Interviewer: The target is the protein component of ribonuclease P: MKKFNSIKKNSDFQKVYRTGRSFANKLLVMYVIKTEREDTRIGISVSKKVGNSVVRHHITRLVRESYRLNKDRVKTGLDIVVVARAAAKESDFKKIESAYLHLCGLHNILENRSENID

The starting binder is a nanobody: DVQLVESGGGLVQAGGSLRLSCAASGFTFSKSEMYWGRQAPGKGREWVSDIDPSGGYTYYASSVKGRFTISRDNAKNTLYLQMNNLKPEDTALYYCVKEDIGFTPWFQVWGQGTQVTVSS

The two are predicted to dock like this:
């Protein structure tokens, strides 16, 4: 069973937002801190300017999928907060995943090792 | 306390320019995405433009793209909106907005606004 590692407490989410290093691109803003946990977790927020609740839920799922499909490439022990910007409104998965990975690169949180090849 | 104080509005002829400023305090300005919104008479609030925390990435409503420029000075905790080639339909109360992000119903903090009136 695949379990999505998400930030579960708002206080933990706010800690990343207030204290983490941030980078942005056209579609997303990403905040990252190192933690003492062994796993990496993600929190996702979508601006009201992206759309109504249906649109915002859709964009949230695209960001979550981007994280889930690439988590083996991301360093462990991180709390990551991703904020979808207004420009994300009409983006497809390919654009969202590209934007997500771009920010991972700027944060230098991608690992070169692949566990899935063995 | 989060405070947002807009200034720079006024009466201007169509085709003219204005530069709005927003002085921000009570939060870490350089970590926040910032926005300009506006409200024309008899209409709902309209999002105009946003800017990322670093100032490197901007986004504009189609009605103002190419005419308005959002910018920020993180050292001065100030947000700006340069408005060029103003039109009568740009007449509105313009607001500086901070979005508070989280799981809970996030909310926006809006300043008092600065009036822009564009005469034909």
């Amino acid at each position: 069973m695949k379990k999505f590692n998400s930030i579960k407490k708002n206080s933990d989410f706010q800690k990343v937002y207030r204290t983490g290093r941030s980078f942005a691109n056209k579609l997303l803003v990403m905040y990252v801190i190192k933690t003492e946990r062994e796993d990496t977790r993600i929190g996702i927020s979508v601006s009201k300017k992206v759309g109504n609740s249906v649109v915002r839920h859709h964009i949230t799922r695209l960001v979550r999928e981007s994280y889930r499909l690439n988590k083996d490439r991301v360093k462990t022990g991180l709390d990551i907060v991703v904020v979808a910007r207004a420009a994300a409104k009409e983006s497809d998965f390919k654009k969202i995943e590209s934007a997500y990975l771009h920010l991972c690169g700027l944060h230098n949180i991608l690992e070169n090792r692949s566990e899935n090849i063995d | 306390d989060v405070q947002l104080v807009e200034s720079g509005g006024g009466l201007v002829q169509a085709g003219g320019s204005l530069r709005l400023s927003c002085a921000a305090s009570g939060f870490t300005f350089s970590k926040s995405e910032m926005y300009w919104g506006r409200q024309a008479p008899g209409k709902g609030r309209e999002w105009v433009s946003d800017i990322d925390p670093s100032g490197g990435y901007t986004y504009y409503a189609s009605s103002v793209k190419g005419r308005f420029t959002i910018s920020r000075d993180n050292a001065k905790n100030t947000l700006y909106l340069q408005m060029n080639n103003l039109k009568p339909e740009d007449t509105a109360l313009y607001y500086c907005v901070k979005e508070d992000i989280g799981f809970t119903p996030w909310f926006q903090v809006w300043g008092q606004g600065t009036q822009v009136t564009v005469s034909s």

Where do they meet?

Designer: Every structure and outcome here is computed, and none has been measured. Numbering is sequential along each chain, with no antibody scheme. The binder's CDR3 reaches target F13 and Y17 on a helix, as well as S47 and K48. CDR1 meets target R18, G20, Y31, K49 and R85, while CDR2 covers target A24, N25, V29 and R85 through A87.

Interviewer: Binder G102, in CDR3, just grazes target N10, F13, Q14 and S45. What happens to binding in the G102L variant?

Designer: It likely drops sharply, and the candidate cannot be placed reliably on the target. Leucine may crowd the helix, or the loop may need a bend that glycine allows.

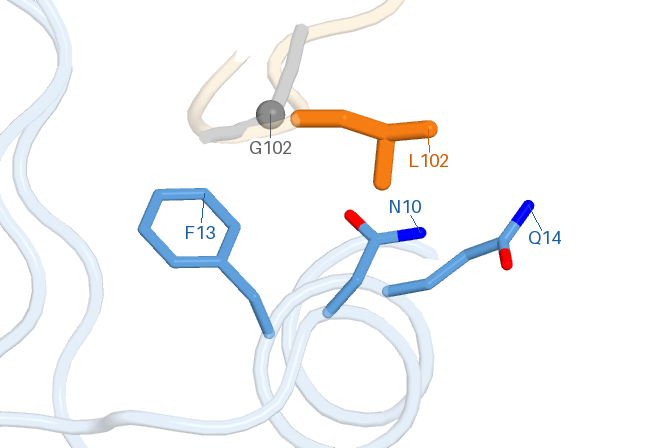
G102L near target N10, F13 and Q14, with the old side chain gray, the new one orange and target residues blue. The close-ups each come from a single predicted structure, whose polar contacts are dashed; the text goes by what most predictions agree on, which may be fewer bonds.

Interviewer: Its neighbor F103 lies against target I7, K8, K9, N10 and F13, and its backbone hydrogen-bonds to N10. Is F103W something I'd regret ordering?

Designer: Probably, since predicted binding gets worse. No trustworthy complex emerges, so I can only suggest that the larger ring fits this patch poorly.

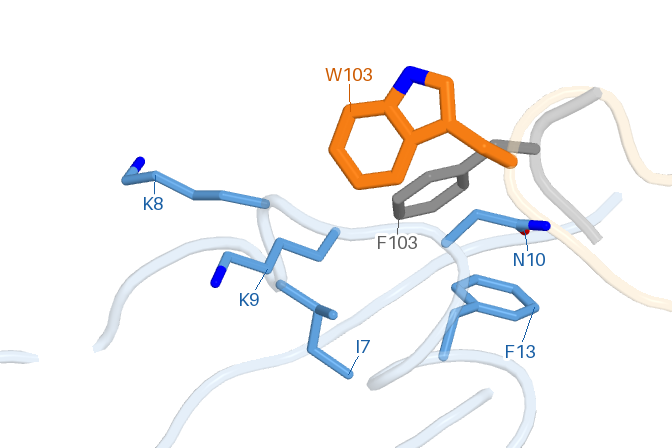
F103W beside target I7, K8, K9, N10 and F13.

Interviewer: Could F103G, which removes that same ring, cost the binder some grip?

Designer: Yes, the modelled grip loosens, and the binder's placement becomes uncertain. The starting design may rely on that ring to help seat CDR3.

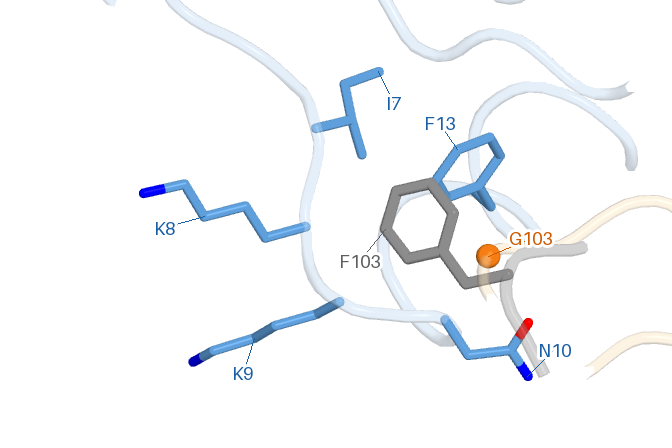
F103G with target I7 through N10 and F13.

Interviewer: Binder I51, in CDR2, only brushes target R85. Suppose I51L were present. Would this be a poorer binder?

Designer: Yes, a far poorer one in the prediction, with no dependable binding geometry. So slight a contact doesn't explain that. Moving the side chain's branch point might disturb the nanobody's own packing.

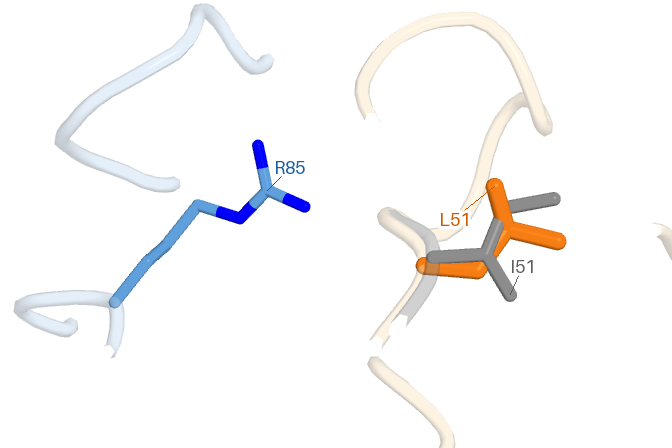
I51L near target R85.

Interviewer: Binder Y57, also in CDR2, rests against target A24 and N25, and its backbone hydrogen-bonds to R85. How does Y57W change affinity?

Designer: It probably lowers it. The new contacts are too uncertain to read, but tryptophan is bulkier and lacks the hydroxyl, so being aromatic seems insufficient here.

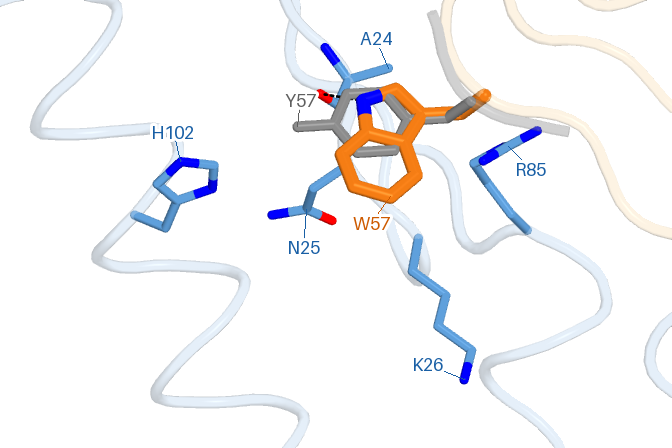
Y57W among target A24, N25, K26, R85 and H102.

Interviewer: Binder E33, in CDR1, forms a salt bridge with target R85, and binder Y59, in CDR2, covers target A86 and A87. What happens to binding with E33W/Y59V?

Designer: It likely goes down, and no clear arrangement emerges. One mutation removes a charge partner and the other shrinks a packing surface, so either could be responsible.

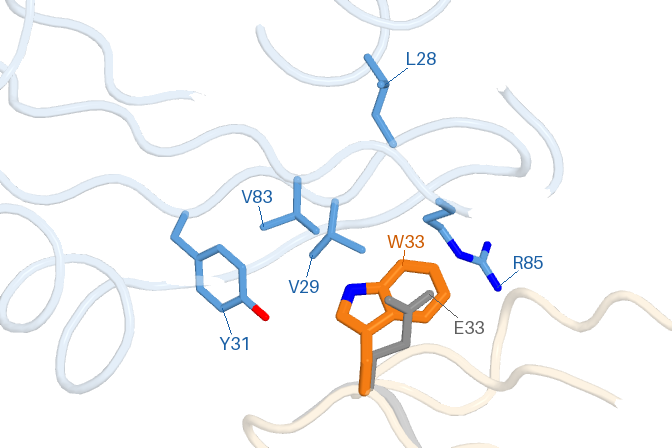
E33W, overlaid on the earlier design's pose, near target L28, V29, Y31, V83 and R85.

Interviewer: Binder W106, in CDR3, leans on target S47 and K48, while Y57 has its contacts around target A24. Would I regret ordering Y57S/W106Q?

Designer: Probably, as binding is expected to get much worse. The complex is unreliable. Trading both aromatics for smaller polar residues plausibly costs packing, though their shares can't be separated.

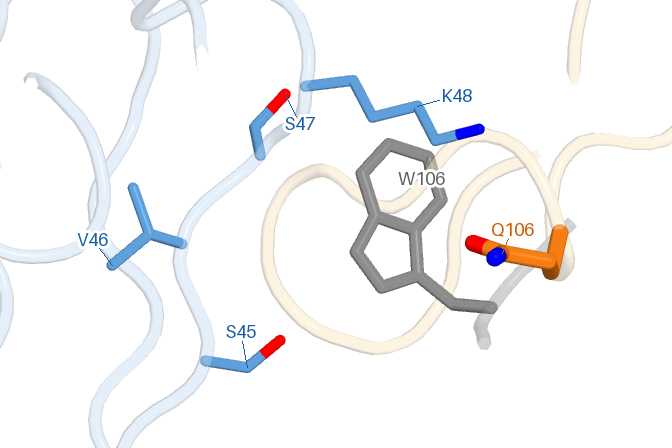
W106Q, overlaid on the earlier design's pose, beside target S45 through K48.

Interviewer: Binder K31, in CDR1, touches target R18 and hydrogen-bonds to the G20 backbone, while its own backbone bonds to target Y31. Could K31N cost some grip?

Designer: No, the predicted grip tightens, and this candidate becomes the current lead. Asparagine keeps those hydrogen bonds, adds others to target S22 and the R18 backbone, and settles against target Y31. A short amide that both donates and accepts hydrogen bonds seems to suit this exposed backbone better than a long, flexible lysine.

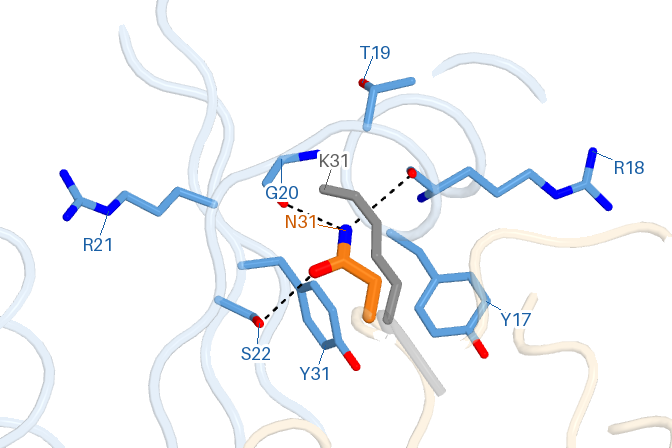
K31N with target Y17 through S22 and Y31.

Interviewer: In that lead, binder Y57 contacts target A24, N25 and K26 and keeps its backbone bond to R85. Would Y57G make a poorer binder?

Designer: Yes, a much poorer one by prediction, without a credible placement. Glycine could still offer a backbone bond, which suggests that the tyrosine side chain matters, for packing or for loop shape.

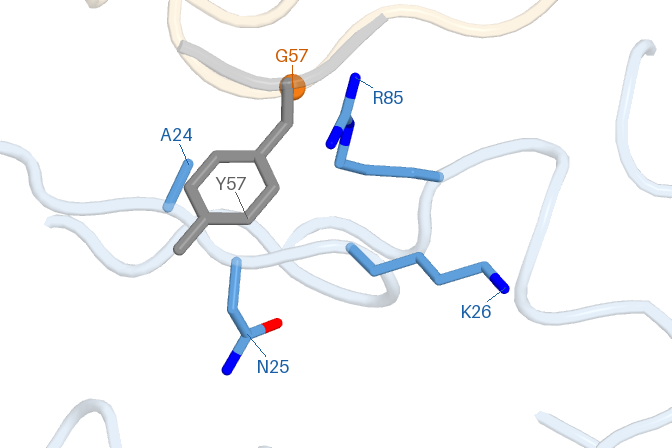
Y57G, overlaid on the earlier design's pose, near target A24, N25, K26 and R85.

Interviewer: N31R/Y57S replaces that tyrosine along with the asparagine bonded to target R18, G20 and S22. How does it change affinity?

Designer: It probably lowers it greatly, leaving no contacts I can trust. Arginine may be too long for the amide's network and serine too small to replace the ring, but neither is isolated here.

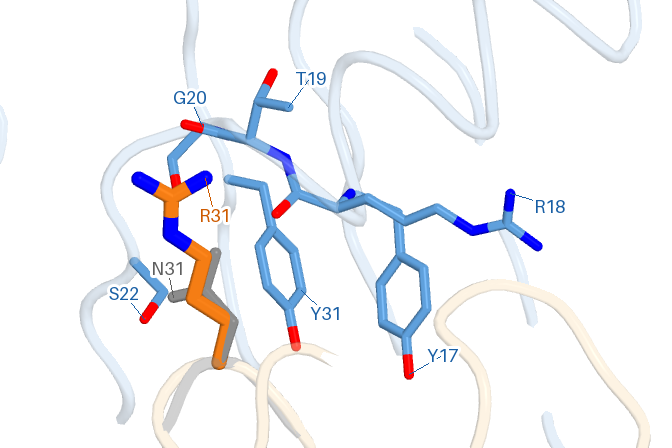
N31R, overlaid on the earlier design's pose, near target Y17 through G20, S22 and Y31.

Interviewer: Binder Y35, in CDR1, sits against target K49. What happens to binding in the Y35D variant?

Designer: It likely goes up, so the current lead now carries K31N/Y35D. Aspartate forms a salt bridge with target K49, and binder framework residue W47 picks up contact with target A86. Charge pairing apparently outweighs the loss of binder N31's bond to target R18 and of binder E99's packing against target S47.

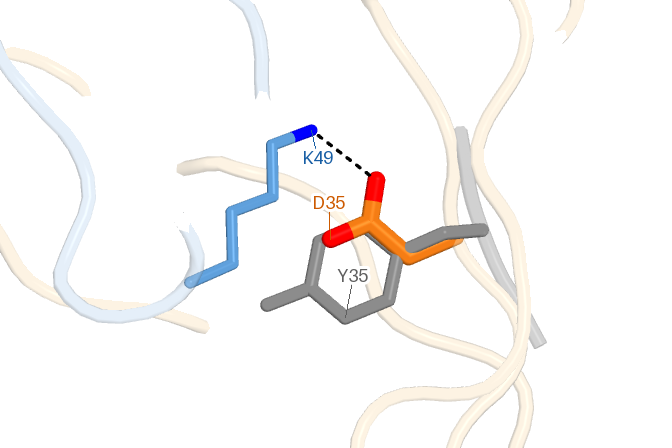
Y35D beside target K49.

Interviewer: Binder Y59 still lies over target A86 and A87. Is Y59D an order I'd regret?

Designer: Probably, because computed binding weakens. Aspartate gains a salt bridge to target R85, and binder N31 regains its bond to target R18, but the alanine contacts go. Covering that small nonpolar surface seems worth more than another charge pair.

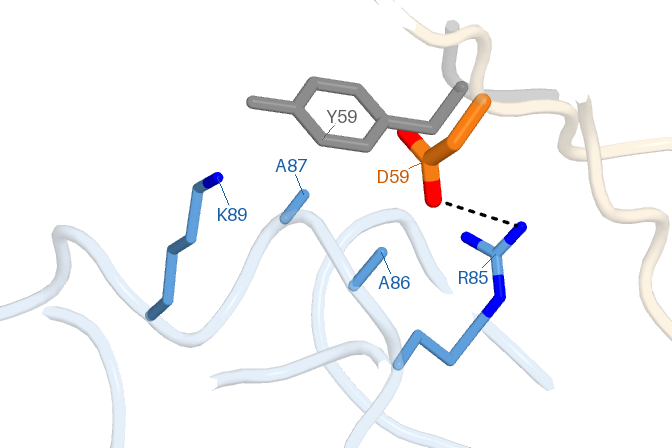
Y59D with target R85, A86, A87 and K89.

Interviewer: Binder F103 still spans target I7 through N10 and F13. Could F103G cost the current lead some grip?

Designer: No, the modelled grip stays about the same, and the lead keeps phenylalanine. Glycine only skims target N10 and F13. Binder W106 shifts from target K48 to S45, and binder E33 adds packing against target R85. Since this mutation hurt the starting design, the improved CDR1 may make the ring less necessary.

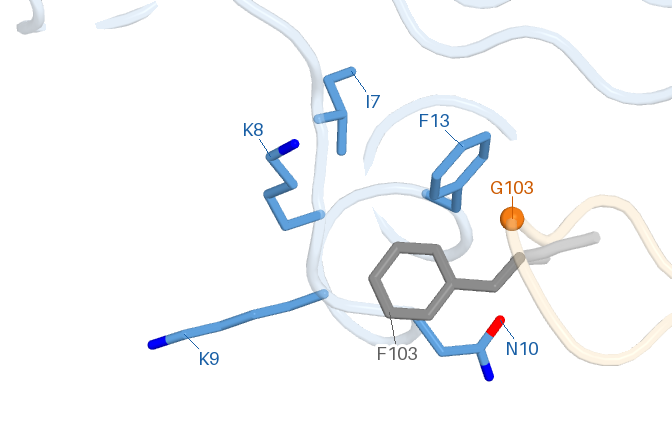
F103G near target I7, K8, K9, N10 and F13.

Interviewer: Binder N31 now hydrogen-bonds to target Y17, G20, S22 and Y31, also resting against Y31. Binder D52, in CDR2, touches target A24. Suppose N31Q/D52N were present. Would binding be poorer?

Designer: Yes, it is predicted to be far poorer. Glutamine loses the bond to target S22 and the Y31 packing, while N52 still touches target A24. New contacts from binder E33 to target R85 and binder Q108 to target S47 don't compensate. The longer amide, the lost negative charge or both could be responsible.

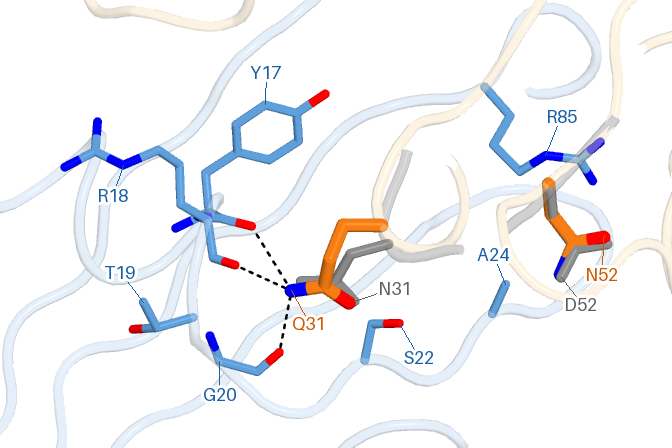
N31Q/D52N with target Y17 through G20, S22, A24 and R85.

Interviewer: Binder I101, in CDR3, nestles against target Y17, S45 and V83, with its backbone bonded to Q14. How does I101Q change affinity?

Designer: It probably lowers it a great deal. Glutamine keeps contact with target Y17, and the backbone bond moves there, but S45 and V83 are lost. This largely hydrophobic patch appears to prefer a branched nonpolar side chain to an amide.

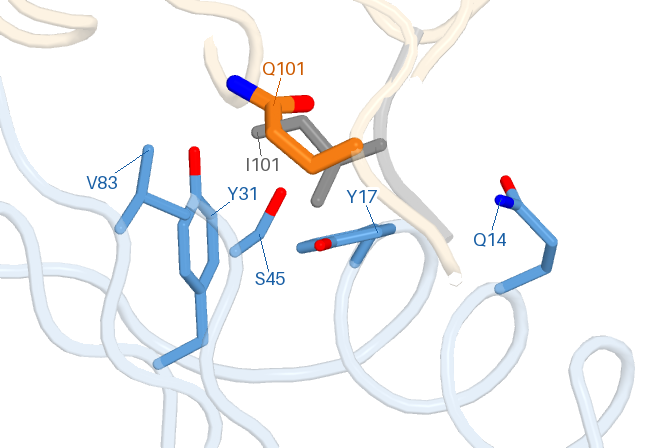
I101Q among target Q14, Y17, Y31, S45 and V83.

Interviewer: Binder S32, in CDR1, scarcely reaches target Y31. Binder E99, in CDR3, hydrogen-bonds to target S47 and lies against K49 in a salt bridge. What happens to binding with S32I/E99Q?

Designer: It likely goes up, and both mutations join the current lead. Isoleucine meets the target's Y17. Glutamine gives up target K49, keeps the S47 bond and bonds to Y17 through its own backbone. Binder P105 now touches target S47, while binder N31 gains a bond to the target's S22 backbone and loses its Y31 packing. Better engagement of Y17 may explain the gain, though neither mutation can take sole credit.

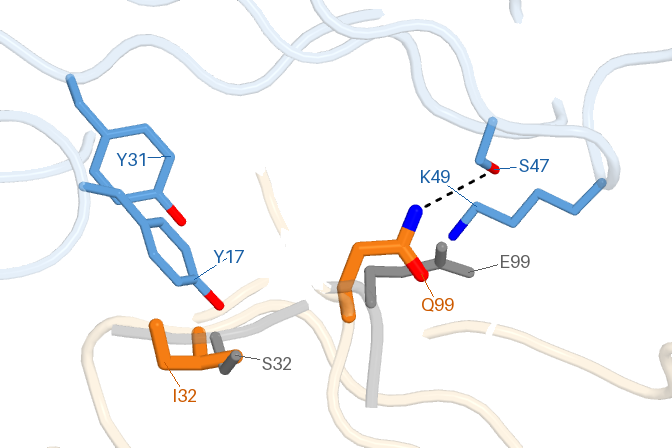
S32I/E99Q with target Y17, Y31, S47 and K49.

Interviewer: Binder E33 now forms salt bridges with target K49 and R85, and lies along R85. Could E33P cost some grip?

Designer: Yes, the predicted grip loosens severely. Proline loses those bridges and makes only glancing contact with target Y31, while contacts shift at binder N31 and I101. The missing charge is a likely cause, and proline may also distort CDR1.

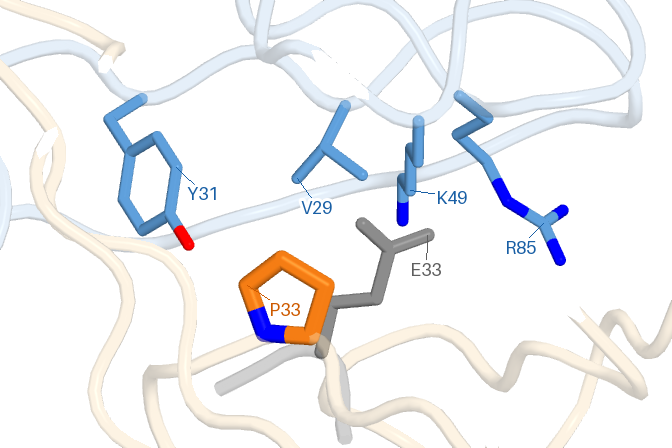
E33P near target V29, Y31, K49 and R85.

Interviewer: Suppose Y59M replaced the binder's tyrosine over target A86 and A87. Would that be a poorer binder?

Designer: Yes, a far poorer one in the model. Methionine still touches both alanines, so the local contacts don't explain it. Among other shifts, binder W47 loses target K49 and binder D50 loses its bond to the target's A86 backbone. The rigid ring may help hold its neighbors in place.

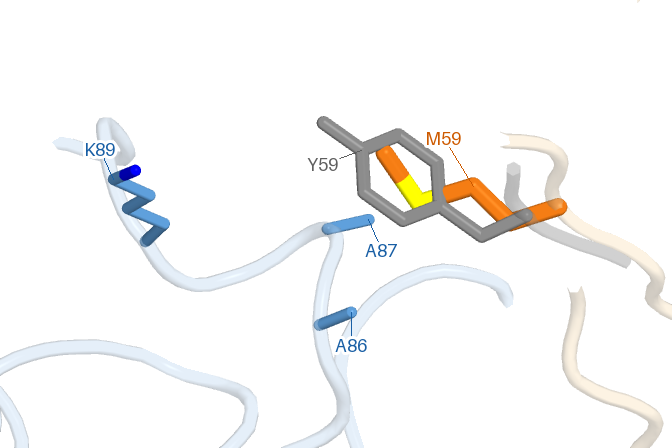
Y59M beside target A86, A87 and K89.

Interviewer: Which candidate comes out best overall?

Designer: The one carrying K31N/S32I/Y35D/E99Q. It is predicted to bind far better than the start, with a confidently modelled interface.

Its sequence is: DVQLVESGGGLVQAGGSLRLSCAASGFTFSNIEMDWGRQAPGKGREWVSDIDPSGGYTYYASSVKGRFTISRDNAKNTLYLQMNNLKPEDTALYYCVKQDIGFTPWFQVWGQGTQVTVSS

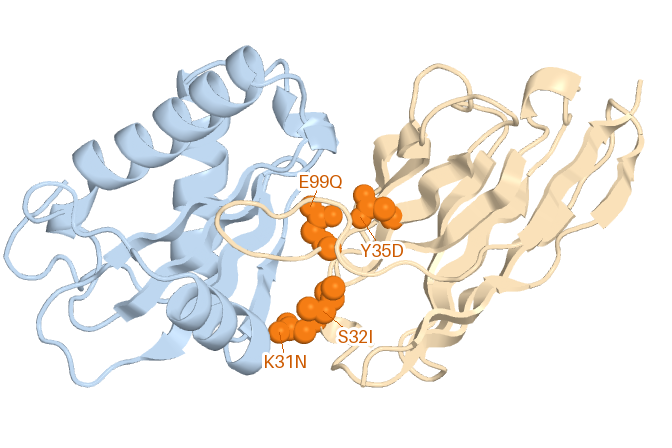
The whole final complex, with the target pale blue, the binder pale orange and side chains that differ from the start as orange spheres.

Interviewer: What does this target want from a binder?

Designer: The predictions favor acidic residues at binder positions 33, 35 and 50, facing the positive patch of target K49 and R85. They favor a short amide at binder 31 for hydrogen bonds around target G20 and S22, and a branched hydrophobic residue at binder 101 against target Y17 and V83. Isoleucine at 32 and glutamine at 99 are favored as a pair. Tyrosine is preferred at binder 57, over target A24 through K26, and at binder 59, over target A86 and A87.

They argue against replacing either tyrosine, even for a new salt bridge, and against proline at binder 33, glutamine at 101 or leucine at 51 or 102, although those last two positions hardly contact the target. The ring at binder 103 depends on context: enlarging or removing it is unfavorable in the starting design, but removal is predicted to be tolerated once N31 and D35 are in place.